Client: The target is translation elongation factor P from Actinomycetota.

Target sequence: MRTEARKMQFLYADGTDAHFMDSQTYDQLAVPETALAEALKYIRPNEDVDMLYIDDQPSDVQLPASVELEVTQTEPGVRGDTASGGGNKPATVETGATVNVPLFVNIGDRIKVDTRSGSYMSRA

Starting binder: DLRAAMRAFFRYYARFRRALADYRDGEDDSAGALRRAFDDFYFSYRRLRRVIRANPDDPEGRRYKSYVERIFRRARAEYRAA

Consultant: All structures and binding effects discussed here are computed predictions rather than measurements.

Client: What does A14G do? The binder's Ala14, in helix 1, rests against target Met21 and Gln28.

Consultant: It gives a predicted gain and becomes the reference, the design that each new variant builds on and is compared with. Gly14 only grazes the target, while binder Tyr13 now reaches target Met21. Removing the methyl group may let the helix settle closer.

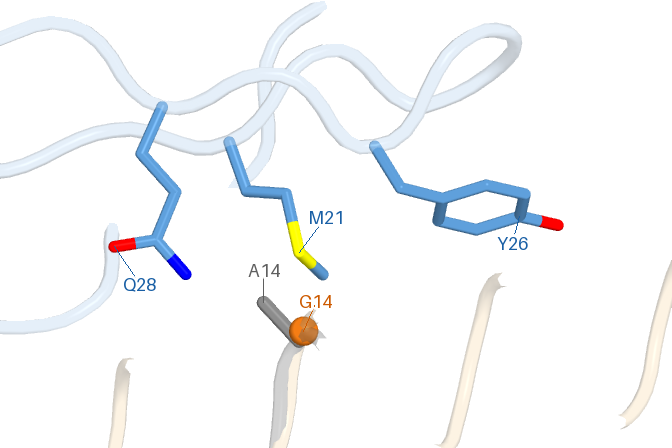
A14G beside target Met21, Tyr26 and Gln28, with the old side chain gray, the new one orange and target residues blue. Each close-up shows one of several predicted models, with close polar atoms joined by dashes; the discussion ignores those that don't recur across predictions.

Client: And Y67S, in helix 3? Binder Tyr67 hydrogen-bonds to the target backbone at Leu11 and Asn46, and lies against both residues and Pro45.

Consultant: This is a predicted gain, so Ser67 stays. It keeps only the contact with target Pro45, and binder Arg17 loses a hydrogen bond to target Gln9. Perhaps fitting the bulky ring costs more than its bonds repay.

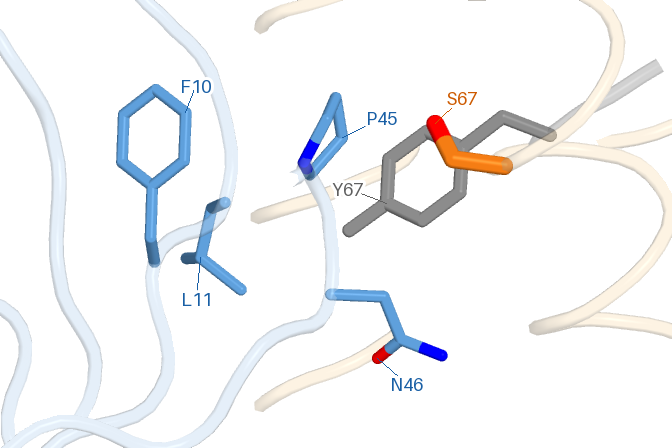
Y67S with target Phe10, Leu11, Pro45 and Asn46.

Client: What about R18K? Binder Arg18 bonds to the backbone of target Thr25, leans on Tyr26 and forms a salt bridge with Asp27.

Consultant: The prediction is essentially unchanged, and the reference stands. Lys18 retains just the contact with target Tyr26, suggesting that arginine's polar bonds add little net benefit.

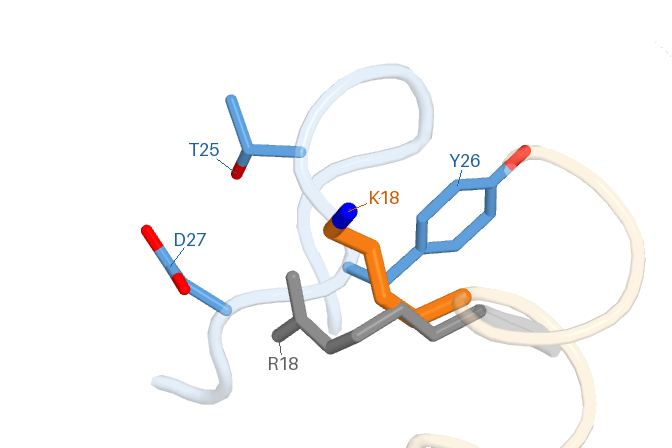
R18K with target Thr25, Tyr26 and Asp27.

Client: Suppose R17M comes with S67Q. Binder Arg17 touches target Tyr26, and binder Ser67 touches target Pro45.

Consultant: The pair brings a predicted loss and is dropped. Met17 still meets target Tyr26, while Gln67 adds contact with target Asn46 and a bond to the Leu11 backbone. Renewed bulk at 67 may be responsible, though this variant cannot separate the substitutions.

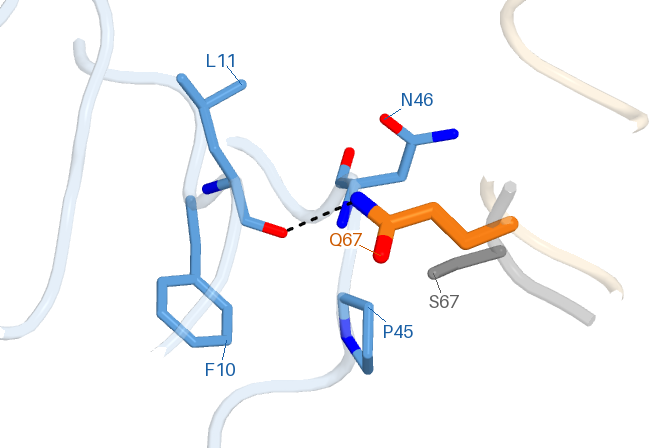
S67Q with target Phe10, Leu11, Pro45 and Asn46.

Client: How do R63E and R70N fare? Binder Arg63 lies against target Thr95 and bonds to its backbone, while binder Arg70 skims target Pro45 and Asn46.

Consultant: They produce a predicted loss, and neither is kept. Glu63 has no lasting target contact and Asn70 only brushes target Asn46, although binder Ser67 gains a backbone hydrogen bond with that residue. A plausible cause is that glutamate's side chain cannot donate the bond arginine supplies.

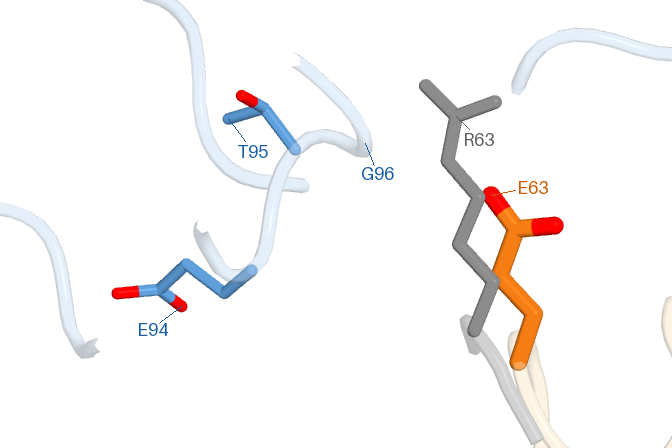
R63E with target Glu94, Thr95 and Gly96.

Client: What of R7K, R18K and I71F together? Binder Arg7 grazes target Tyr12, binder Arg18 engages target Thr25 through Asp27, and binder Ile71 rests on target Asn46.

Consultant: There is no clear predicted change, so the reference holds. Lys7 still grazes and Lys18 again gives up the polar bonds. Phe71 spreads over target Leu11, Pro45 and Asn46, and binder Arg74 bonds to that asparagine. Extra contacts need not mean a better design.

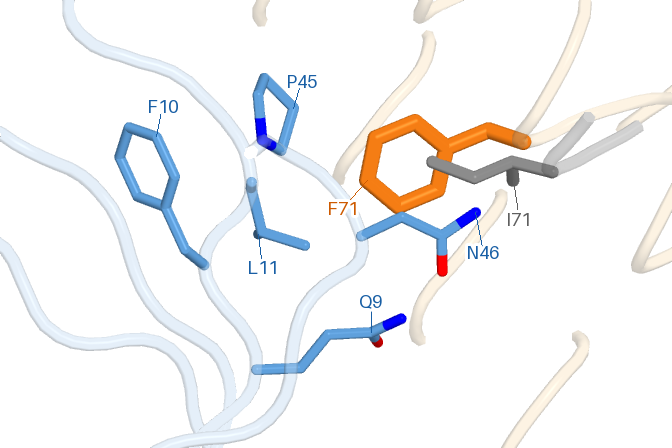
I71F with target Gln9, Phe10, Leu11, Pro45 and Asn46.

Client: And F10W, E60V and Y64V? Binder Phe10 covers target Leu11 and Tyr12, with a backbone hydrogen bond to Gln28. Binder Glu60 skims target Ala13, while binder Tyr64 bonds to that alanine's backbone and sits against target Tyr12 and Pro45.

Consultant: A large predicted loss rules this variant out. Trp10 preserves phenylalanine's contacts, but neither valine holds the target. Binder Arg3 also leaves target Asp14, and binder Arg63 loses its bond to target Thr95. I suspect the removal of Tyr64, since valine lacks its reach and hydroxyl, but that substitution is not isolated.

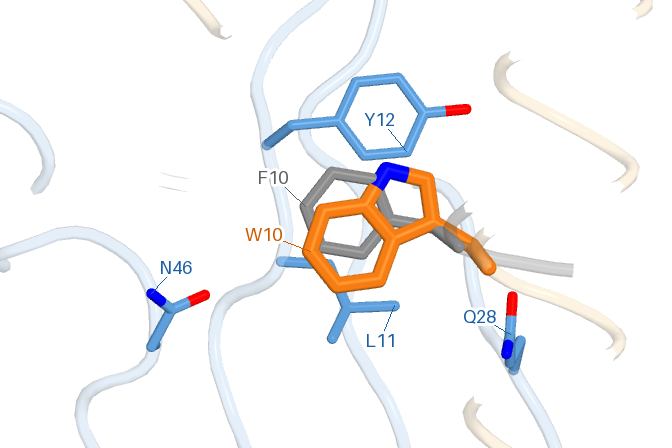
F10W with target Leu11, Tyr12, Gln28 and Asn46.

Client: What happens with Y13R and R18G? Binder Tyr13 bonds to target Gln9 and lies across Leu11 and Met21, while binder Arg18 engages target Thr25 through Asp27.

Consultant: The predicted loss is large, and both are discarded. No reliable bound arrangement emerges, so the new contacts are unknown. Arginine may suit the hydrophobic patch poorly, and glycine may loosen the helix while abandoning target Tyr26.

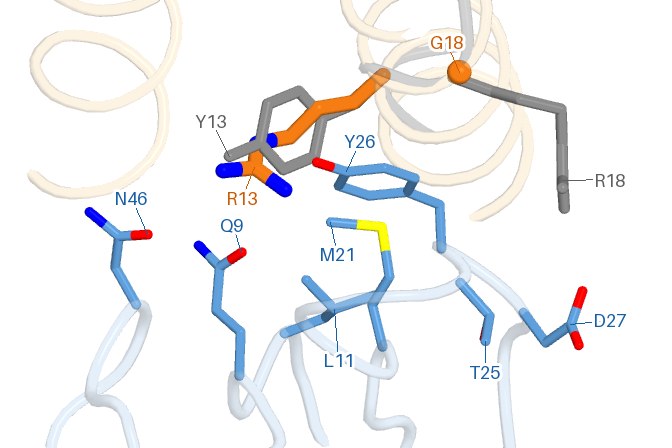
Y13R and R18G laid onto the reference's pose, with target Gln9, Leu11, Met21, Thr25, Tyr26, Asp27 and Asn46.

Client: Consider R7S, R18K and R70E. Binder Arg7 and Arg70 lightly touch the target, at Tyr12 and at Pro45 and Asn46 respectively, and binder Arg18 still spans target Thr25 through Asp27.

Consultant: Together they yield a predicted gain and form the new reference. Ser7 grazes target Tyr12, Glu70 grazes target Asn46, and Lys18 leans on target Tyr26. R18K alone is neutral, which points toward the other substitutions, but the contacts do not explain the gain.

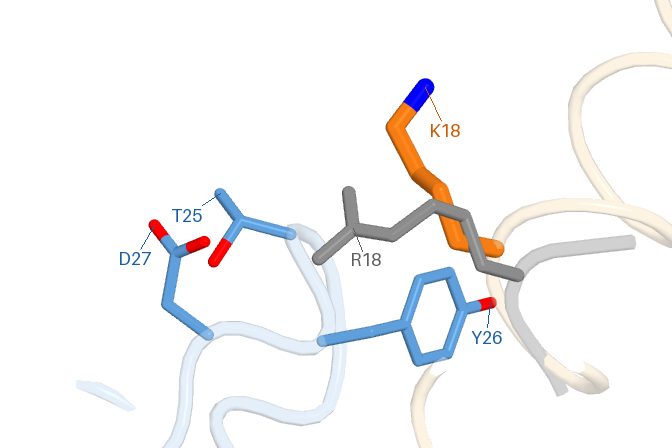
R18K beside target Thr25, Tyr26 and Asp27.

Client: What about R17M with D25R? Binder Arg17 rests on target Tyr26, and binder Asp25 has no persistent target partner.

Consultant: Both carry forward with a predicted gain. Met17 stays on target Tyr26, and Arg25 remains unengaged. Binder Lys18 gains a salt bridge with target Asp27 and binder Tyr13 settles against target Gln9, though binder Arg3 loses its bridge to target Asp14. Methionine's nonpolar chain may suit the aromatic ring, but either substitution could be responsible.

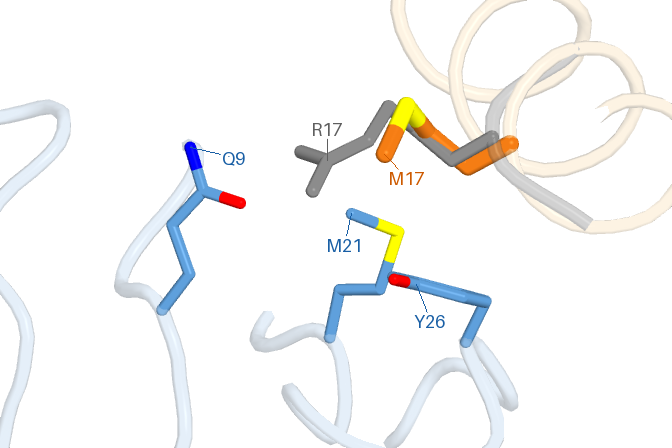
R17M with target Gln9, Met21 and Tyr26.

Client: And A33R? Binder Ala33, in helix 2, makes no lasting contact with the target.

Consultant: Predicted binding stays about level, so alanine remains. Arg33 finds no target partner either, which probably explains it.

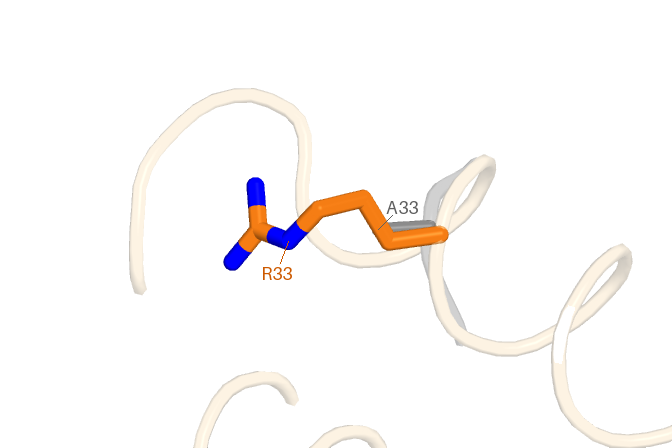
A33R, with no target residue near enough to draw.

Client: How about S7K, Y64Q and E70Q? Binder Ser7 skims target Tyr12, and binder Glu70 skims target Asn46. Binder Tyr64 holds target Tyr12, Pro45 and the Ala13 backbone.

Consultant: That variant suffers a large predicted loss and is set aside. Lys7 remains peripheral and Gln70 bonds to target Asn46, but Gln64 merely brushes target Leu11, Tyr12 and Pro45. Binder Arg63 also stops resting against target Thr95. Both variants lacking Tyr64 fare badly, which implicates its ring without isolating it.

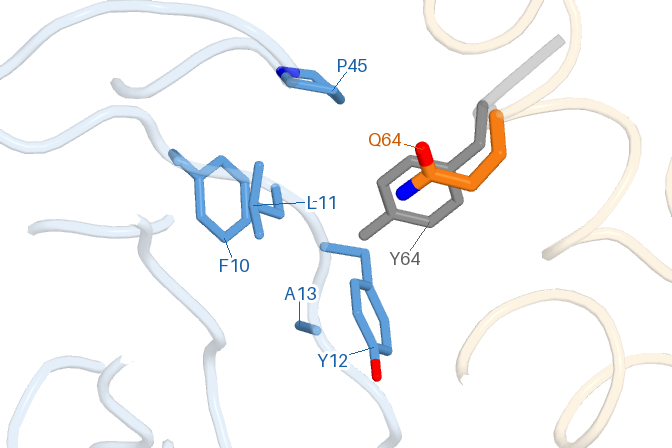
Y64Q with target Phe10, Leu11, Tyr12, Ala13 and Pro45.

Client: What do A4S and R80L do? Neither Ala4 nor Arg80 of the binder steadily touches the target.

Consultant: They make no appreciable predicted difference and are not adopted. Ser4 and Leu80 likewise stay off the interface.

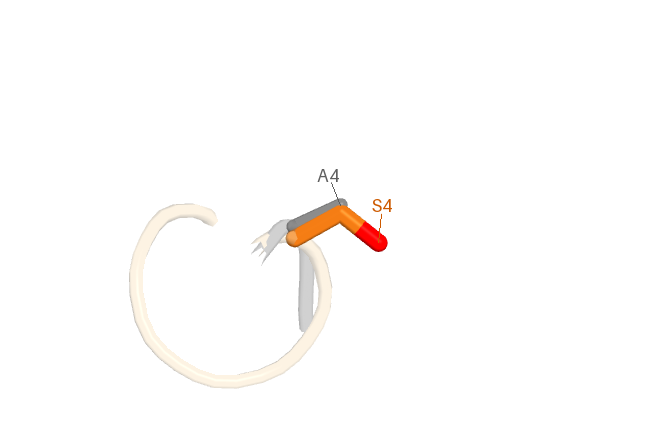
A4S, with no target residue near enough to draw.

Client: And A82L? Binder Ala82 ends the chain, without a regular target partner.

Consultant: The predicted effect is neutral, leaving the reference as it is. Leu82 apparently finds no target surface to bury its larger side chain against.

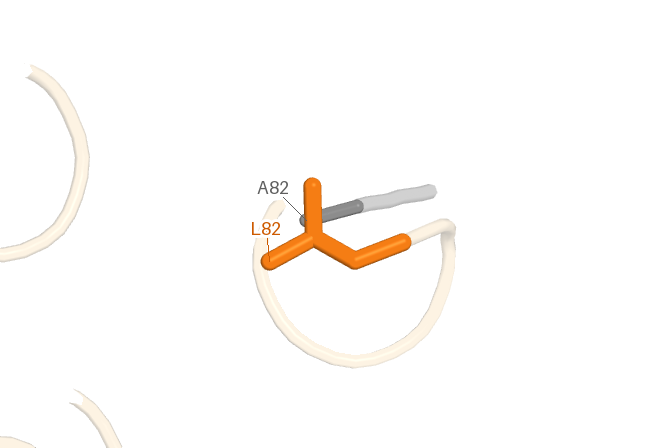
A82L, with no target residue near enough to draw.

Client: What follows from M17R with I71T? Binder Met17 lies on target Tyr26, and binder Ile71 on target Asn46.

Consultant: A predicted loss follows, so neither is retained. Each new residue hydrogen-bonds to its predecessor's partner, but Thr71 lacks isoleucine's packing, and binder Tyr13 loses its hold on target Gln9. The new bonds must compete with water and may not repay those losses.

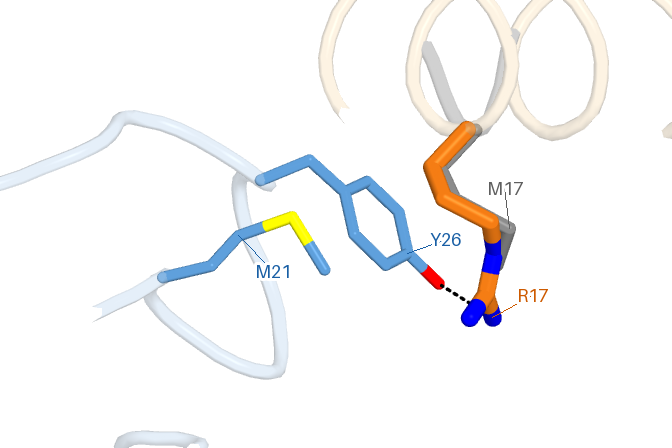
M17R with target Met21 and Tyr26.

Client: What does S67Q do alone? Binder Ser67 sits against target Pro45.

Consultant: It causes a large predicted loss, and serine stays. Gln67 bonds to the backbone of target Leu11 and contacts Pro45 and Asn46, while binder Tyr13 no longer rests against target Gln9. Tyrosine at 67 makes similar contacts and also trails serine, suggesting that large side chains here disturb the surrounding fit.

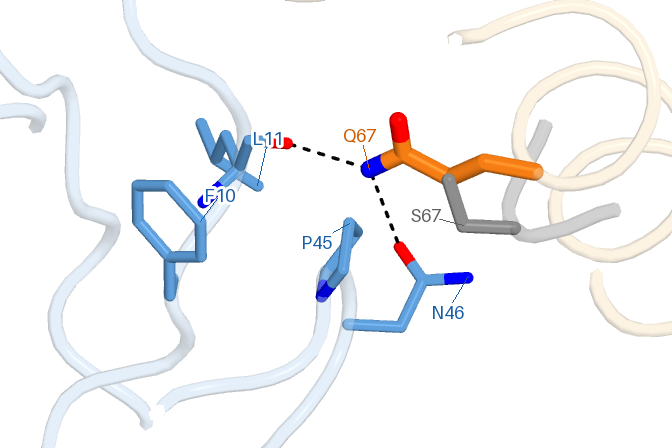
S67Q beside target Phe10, Leu11, Pro45 and Asn46.

Client: Which design comes out best?

Consultant: The reference carrying R7S, A14G, R17M, R18K, D25R, Y67S and R70E does, with a large predicted gain over the start and a confidently modelled interface.

Its sequence: DLRAAMSAFFRYYGRFMKALADYRRGEDDSAGALRRAFDDFYFSYRRLRRVIRANPDDPEGRRYKSSVEEIFRRARAEYRAA

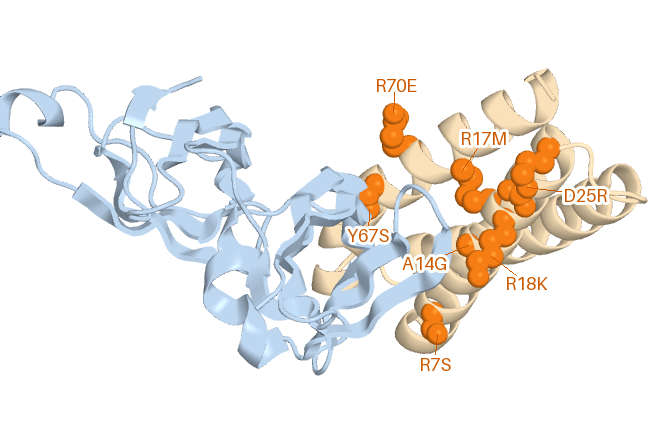
The whole final complex, with the target pale blue, the binder pale orange and side chains that differ from the start as orange spheres.

Client: So what does this target want from a binder?

Consultant: The predictions favor aromatic side chains from helices 1 and 3 against the target's strands. Binder Phe10 covers target Leu11 and Tyr12, binder Tyr13 meets target Gln9, Leu11 and Met21, and binder Tyr64 spans target Tyr12, Ala13 and Pro45. Nonpolar binder residues surround them: Met6 on target Tyr12, Met17 and Ala21 on target Tyr26, and Ile71 on target Asn46. Binder Arg63 donates a bond to the backbone of target Thr95, and binder position 18 accepts lysine or arginine near target Asp27.

The clearest preferences, because single substitutions show them, are for small binder residues: glycine at 14 and serine at 67. The predictions argue against bulk at 67, even when it adds hydrogen bonds. Less certainly, since these substitutions come in groups, they discourage replacing binder Tyr13 or Tyr64, making position 63 acidic, or trading the nonpolar residues at 17 and 71 for polar ones.